Designing a minibinder for an NtrC family response regulator

How can a small protein grip a helix on which greasy side chains sit among negatively charged ones? The leucines of such a surface offer something to bury, but its carboxylates are costly to take out of water unless they find polar partners. Our site poses this problem. The target is a DNA-binding NtrC family response regulator from Amaricoccus, possibly just one domain of it, and the binder is a helical protein of 65 residues.

Target sequence: MKTSLTSLEDILLLEDDALISLDTEDMLLSLGAGRVHVAHSLDEAEGIIARQKLDAAVLDLVIGAARSEDLARRLVEQSMPVIFASGYGDVGAIAEGLEHVPTVRKPYSAQALEAALAAAFSGYKMN

Starting binder sequence: DEYRRYRRLFTKVALPGRALGKPFEMLEEFFEEQLERAPDEEDRRIIRRLYAQFRAIAEESAARQ

Predicted complex (target, then binder):
């Protein structure tokens, strides 16, 4: 089945690990992304969002000492497809109202990433 | 895009190297092999640039230990 990932011209990737971000960027480009905008912190992500129209976001659930749920909620409210990436030690439930956001567990494959993005695009709804 | 091609190759060495606790040795061996096989000086500049970047990443990872 052909995925609906052909509208992945500009993707935000929030990931603070340098090797994981490089690997994930390569995965996204292989899946057809036009450009991947990498942020290593929430502040960098905010800067990208302020100056760049984005088609989807892949967000580390925990980045440094912070969690990305507030950013995710804002993007979801703006009708953007979003997925979370979580590490093994990421404890705590996903924030209320974000239970529908697909999540991939690290380490993830390109196939798992693609499936999560497809779910985010297919399950996406305007309210 | 020769930069992205070489970067992908370095990433494919760096991730297993980190997992095996041998990031410096595996990066250096790969770097020397790529320099030897490079078709021209433009490729060698790219390879040297990427080695410096990946070595810095490996040093940062080791410092977190």
């Amino acid at each position: 089945m052909k995925t609906s990932l052909t509208s992945l011209e500009d993707i935000l990737l929030l990931e603070d690990d340098a090797l994981i971000s490089l690997d994930t960027e390569d995965m996204l480009l292989s899946l057809g992304a036009g450009r991947v905008h990498v942020a290593h912190s929430l502040d960098e992500a905010e800067g990208i969002i302020a100056r760049q129209k984005l088609d989807a976001a892949v967000l580390d659930l925990v980045i440094g000492a912070a969690r990305s749920e507030d950013l995710a909620r804002r993007l979801v409210e703006q009708s953007m497809p979003v997925i979370f990436a979580s590490g093994y030690g990421d404890v705590g439930a996903i924030a209320e109202g974000l239970e529908h956001v697909p999540t991939v567990r690290k380490p993830y494959s390109a196939q798992a990433l693609e499936a999560a993005l497809a779910a985010a695009f297919s399950g996406y709804k305007m309210n | 895009d020769e930069y992205r091609r070489y970067r992908r190759l370095f990433t494919k060495v760096a991730l297993p190297g980190r997992a095996l606790g041998k990031p410096f040795e595996m990066l250096e061996e790969f770097f020397e092999e790529q320099l030897e096989r490079a078709p021209d000086e433009e490729d060698r500049r790219i390879i040297r640039r990427l080695y410096a970047q990946f070595r810095a990443i490996a040093e940062e990872s080791a410092a977190r230990q």

The site runs from target D17, in a loop, into the adjoining helix, which presents hydrophobic A18, L19, L22 and L29 alongside acidic D23, E25 and D26. The binder meets it with helices 1 and 3. All structures here are computed, and whether a substitution helps, hurts or preserves binding is also calculated rather than measured. Each mutant is made from, and compared with, the reference, meaning the best design up to that point.

How does the binder substitution L20→E alter the predicted interaction with the target? Result: The interaction is greatly enhanced. Position 20 lies in helix 1, and neither leucine nor glutamate makes a steady contact with the target, so the contacts do not explain the gain. A charged side chain may suit this spot within the binder better than a greasy one, though that is only an inference. E20 is carried forward in the new reference.

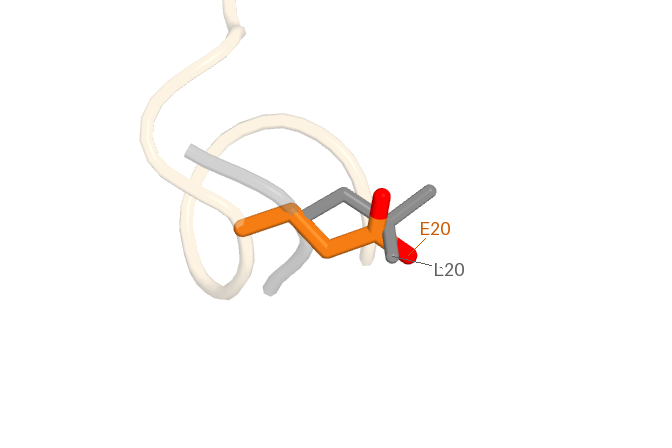
Binder L20→E, with no target residue near enough to draw; close-ups show the old side chain in gray, the new one in orange and any target residues in blue. Only one of the repeated predictions is pictured each time, with dashes for its possible hydrogen bonds; the description keeps to bonds found in a majority of the models.

What is the verdict on Y51→F? Result: Detrimental to predicted binding. The substitution removes a hydroxyl group from a ring in binder helix 3. Neither ring is in steady contact with the target, which leaves the cause open, although the hydroxyl could matter to the binder's own structure. Y51 stays.

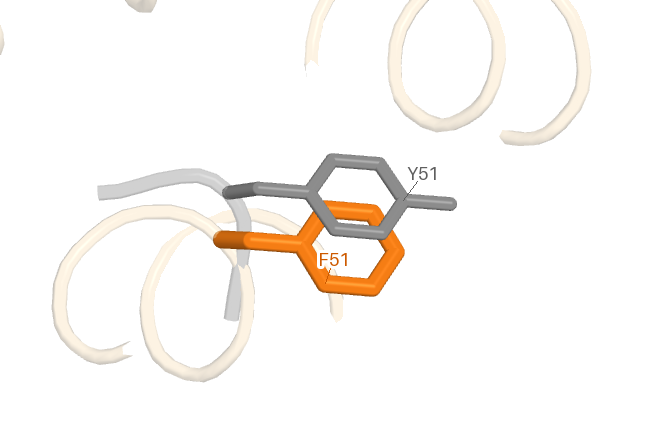
Binder Y51→F, with no target residue close enough to appear.

True or false: compared with the reference, R49→D changes predicted binding very little. Result: True. This helix 3 position has no lasting contact with the target before or after. Even a reversal of charge is tolerated here, despite the acidity of the site. With nothing gained, the reference keeps R49.

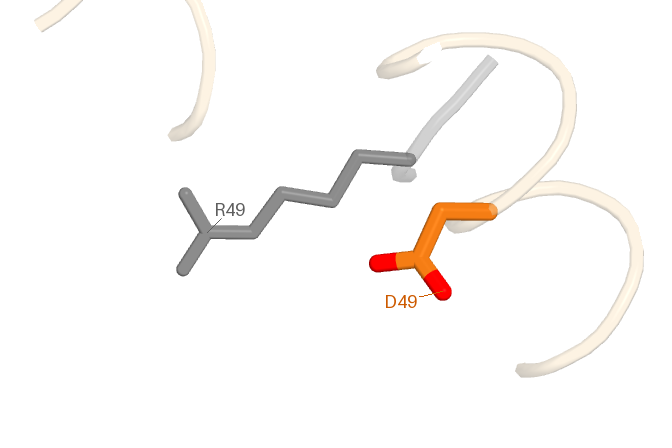
Binder R49→D, with no target residue within drawing range.

In brief, what is the expected effect of R18→K? Result: It is expected to diminish binding sharply. In the reference, R18 of helix 1 forms a salt bridge with target D17 and rests against target L19. With lysine, the binder cannot be placed on the target with confidence. The positive charge is preserved, so the likely loss is arginine's longer reach and its flat guanidinium group, which can offer a carboxylate two hydrogen bonds at once. R18 is retained.

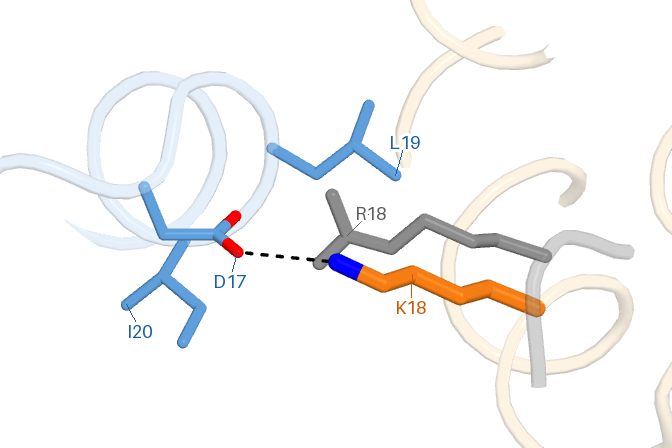
Binder R18→K beside target D17, L19 and I20.

Is the F54→H mutant predicted to strengthen or weaken binding? Result: It is predicted to weaken it greatly. F54 extends from helix 3 to lie against target L19 and L22, and the mutant yields no reliable arrangement of the complex. Histidine is also a flat ring, but it is smaller and polar, and two leucines offer its nitrogens no hydrogen-bonding partner. That mismatch plausibly accounts for the loss, and F54 stays.

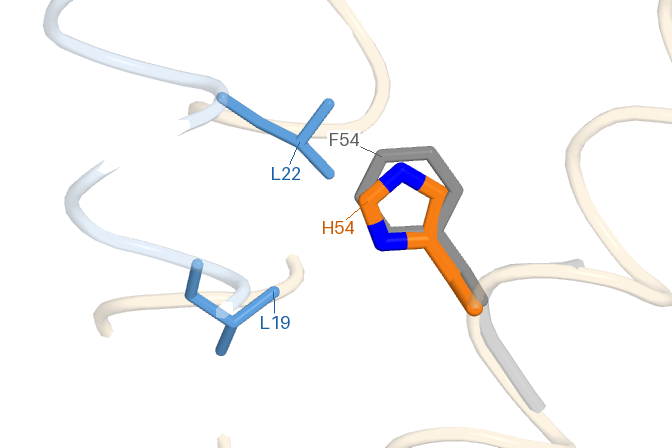
Binder F54→H near target L19 and L22, with the mutant laid onto the reference pose.

State how R7→H alters the modelled interaction. Result: The interaction is severely diminished. R7, in helix 1, does two jobs, leaning on target L22 while forming salt bridges with target E25 and D26. With histidine, the position of the binder becomes uncertain. A short and mostly uncharged side chain probably cannot both cover the leucine and reach the acids. The reference is unchanged.

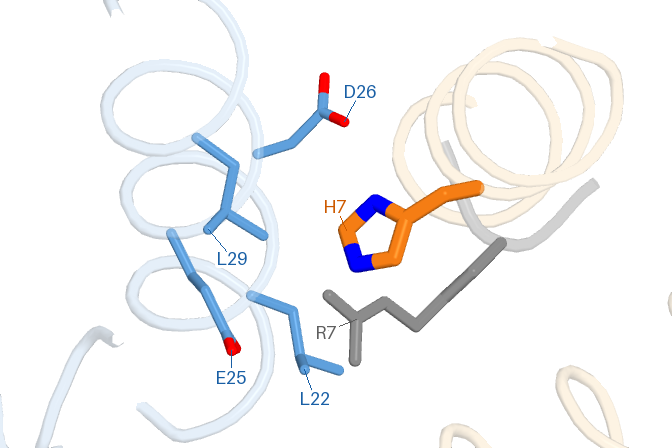
Binder R7→H with target L22, E25, D26 and L29.

Verdict on L15→I? Result: Neutral for predicted binding. Leucine at this helix 1 position sits against target L19 and D23, and isoleucine touches the same pair. The two side chains are equal in size and similarly hydrophobic, and moving the branch point seems to matter little. L15 is kept, since the exchange brings no clear advantage.

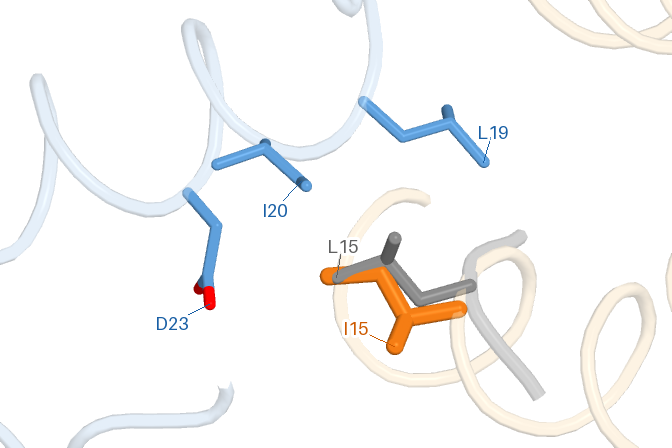
Binder L15→I next to target L19, I20 and D23.

True or false: K12→H leaves predicted binding much as it is in the reference. Result: False; it deteriorates badly. K12 reaches from helix 1 to form a salt bridge with target D23, whereas the histidine mutant has no dependable docked structure. Histidine lacks both the length and the steady charge of lysine. A likely consequence is that D23, which also lies against binder T11 and L15, is partly covered without a countercharge. K12 stays.

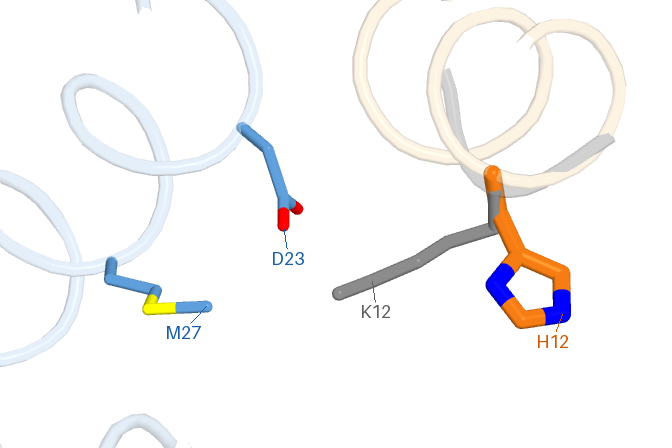
Binder K12→H near target D23 and M27, with the mutant superimposed on the reference pose.

What effect should we expect from R7→K? Result: Binding is expected to fall steeply. Lysine keeps the salt bridge with target E25, but loses arginine's bridge to D26 and its contact with L22. Taken with the histidine mutant, this suggests that position 7 needs more than a basic group. Arginine's broad tip appears able to serve the acidic and hydrophobic parts of the surface together, and it is retained.

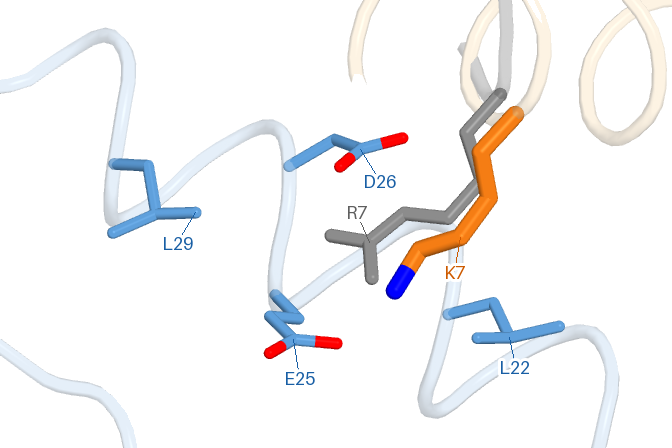
Binder R7→K among target L22, E25, D26 and L29.

Does L15→F strengthen or weaken binding in the prediction? Result: It weakens it markedly. Leucine's contacts with target L19 and D23 give way to a complex that cannot be modelled with confidence. Since isoleucine is accepted here and phenylalanine is not, the space probably fits a medium aliphatic side chain but is too tight for a rigid aromatic ring. The reference keeps L15.

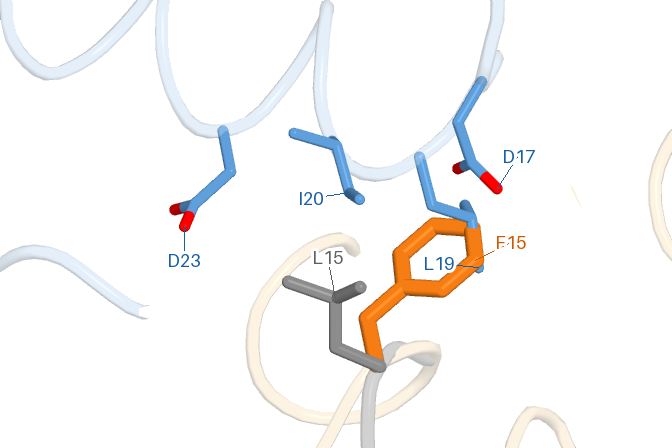
Binder L15→F overlaid on the reference pose, with target D17, L19, I20 and D23.

How does Y3→R alter the computed interaction? Result: The interaction is strongly diminished. Y3, near the start of helix 1, makes no steady contact with the target, yet the mutant has no well-defined binding position. No lost target contact accounts for this. The tyrosine may help support the helix, or another arginine may sit poorly among binder R4, R5 and R7. Y3 stays.

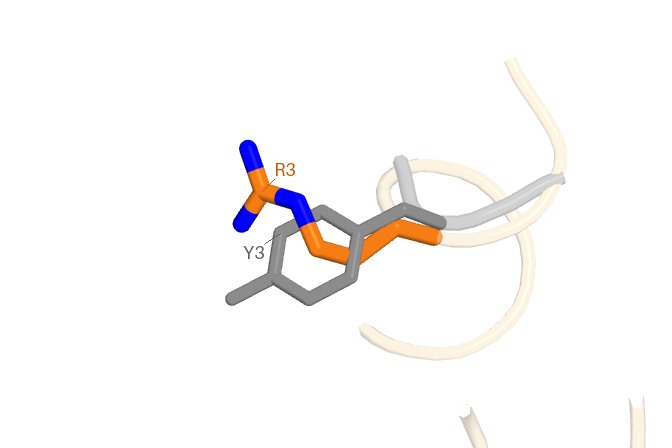
Binder Y3→R placed on the reference pose, with no target residue near enough to show.

What is the verdict on I57→M? Result: Detrimental, according to the prediction. From helix 3, isoleucine touches both A18 and L19 of the target, while methionine touches only L19. Both are hydrophobic, so shape is the likelier explanation. A compact, branched side chain seems to fill the space beside the small alanine better than a long, flexible one. I57 is kept.

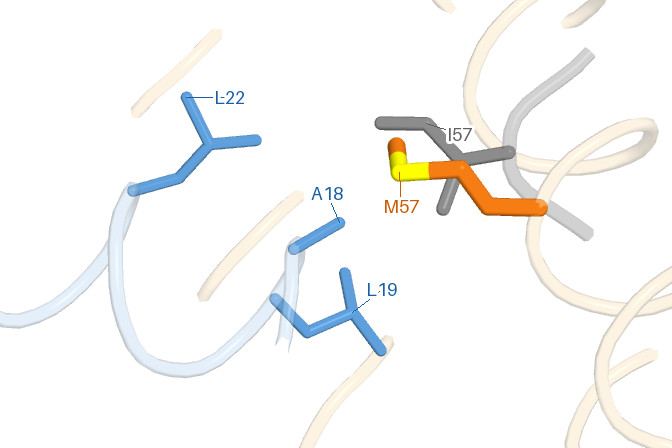
Binder I57→M facing target A18, L19 and L22.

True or false: R18→Y makes little difference to predicted binding. Result: False; it becomes far weaker. Tyrosine still lies against target L19 and also touches D17, but the salt bridge with D17 is replaced by a hydrogen bond. Elsewhere, binder T11 loses a contact with target L22 that it makes in the reference. Lysine supplies charge and tyrosine supplies a flat hydrogen-bonding group, and neither suffices. The position apparently needs the combination found in arginine, which stays.

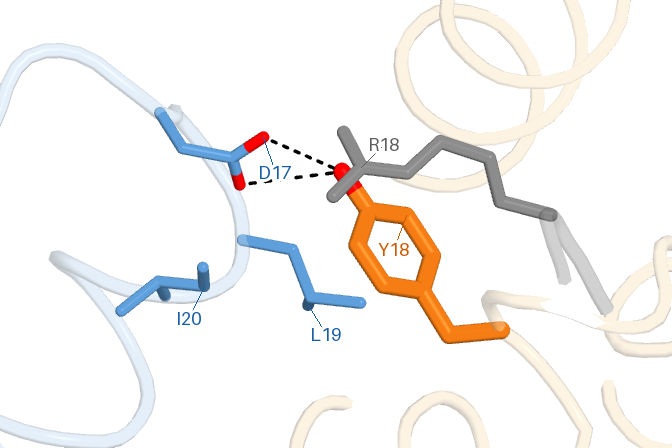
Binder R18→Y alongside target D17, L19 and I20.

Briefly, what is R4→Q expected to do? Result: It is expected to reduce binding substantially. R4 of helix 1 lies against target L29 at one end of the site, and glutamine holds no steady contact with the target at all. It is probably too short to cover the leucine, and it also gives up a positive charge near an acidic surface. This mutant cannot separate the two effects. R4 is retained.

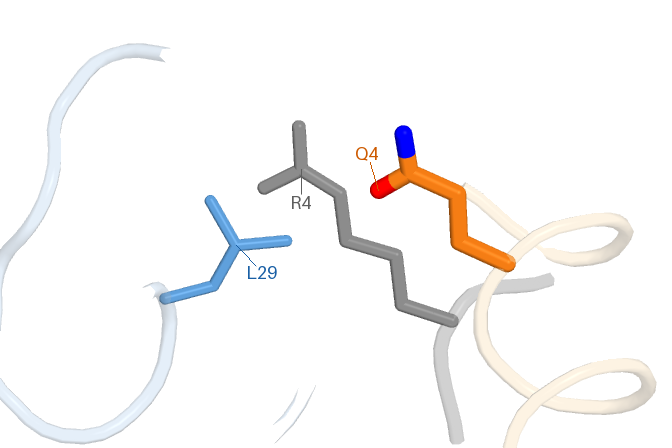
Binder R4→Q near target L29.

Is P16→E predicted to strengthen or weaken binding? Result: It is predicted to strengthen it. Neither residue has a steady contact with the target, and binder R7 even loses its salt bridge with target D26, so the contacts do not explain the improvement. Proline lacks the backbone NH used in helical hydrogen bonding, and replacing it may let helix 1 settle into a better shape. E16 joins E20 in the new reference.

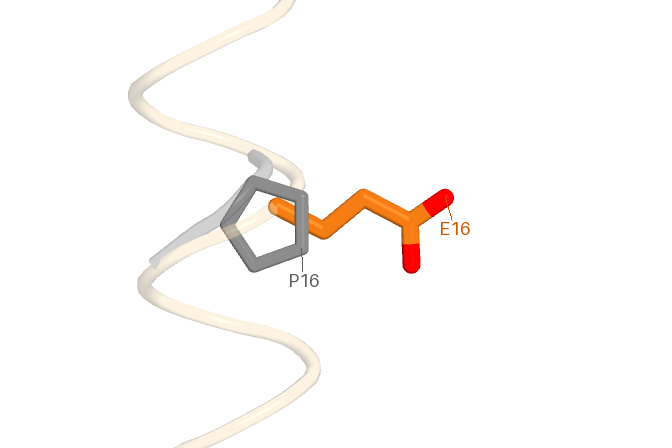
Binder P16→E, with no target residue close enough to draw.

State how E42→R alters the predicted interaction. Result: It leaves the interaction essentially unaltered. Neither side chain at this helix 3 position engages the target steadily. As at position 49, a charge reversal away from the contact surface has little effect, which suggests that the placement of charges matters more than their total. E42 stays.

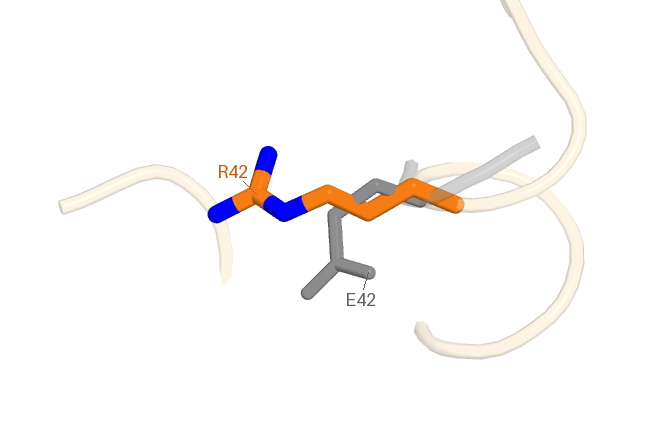
Binder E42→R, with no target residue in range.

The best design overall is P16→E/L20→E, which is predicted to bind far better than the starting design and has a confidently modelled interface.

Final binder sequence: DEYRRYRRLFTKVALEGRAEGKPFEMLEEFFEEQLERAPDEEDRRIIRRLYAQFRAIAEESAARQ

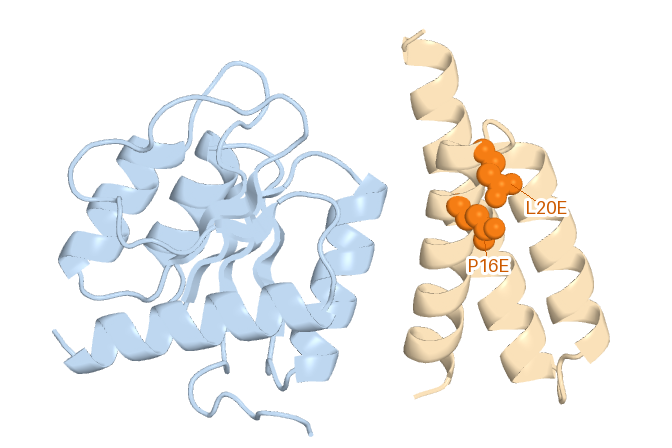
The whole final complex, with the target in pale blue, the binder in pale orange and the substituted side chains E16 and E20 as orange spheres.

What does this target want from a binder? The predictions favor a close-fitting hydrophobic patch around target L19, with long basic side chains for the nearby acids. The patch calls for a nonpolar ring at binder position 54 against target L19 and L22, a branched isoleucine at 57 against A18 and L19, and leucine or isoleucine at 15. Binder A14, T11 and R8 add contacts with target L19, with L22 and D23, and with D26 respectively, though these three positions are untested.

For the acids, the predictions favor binder R18 paired with target D17, K12 with D23, and R7 with E25 while it also covers L22. Binder R4 covers target L29 and, in the final model, adds a salt bridge with D26 and a hydrogen bond to S30. They disfavor histidine at 7, 12 or 54, lysine at 7 or 18, tyrosine at 18, glutamine at 4, phenylalanine at 15 and methionine at 57. Away from the contact surface, they tolerate charge reversal at 42 and 49, but favor keeping the tyrosines at 3 and 51 and placing glutamate at 16 and 20, possibly because these residues shape the helices that present the interface.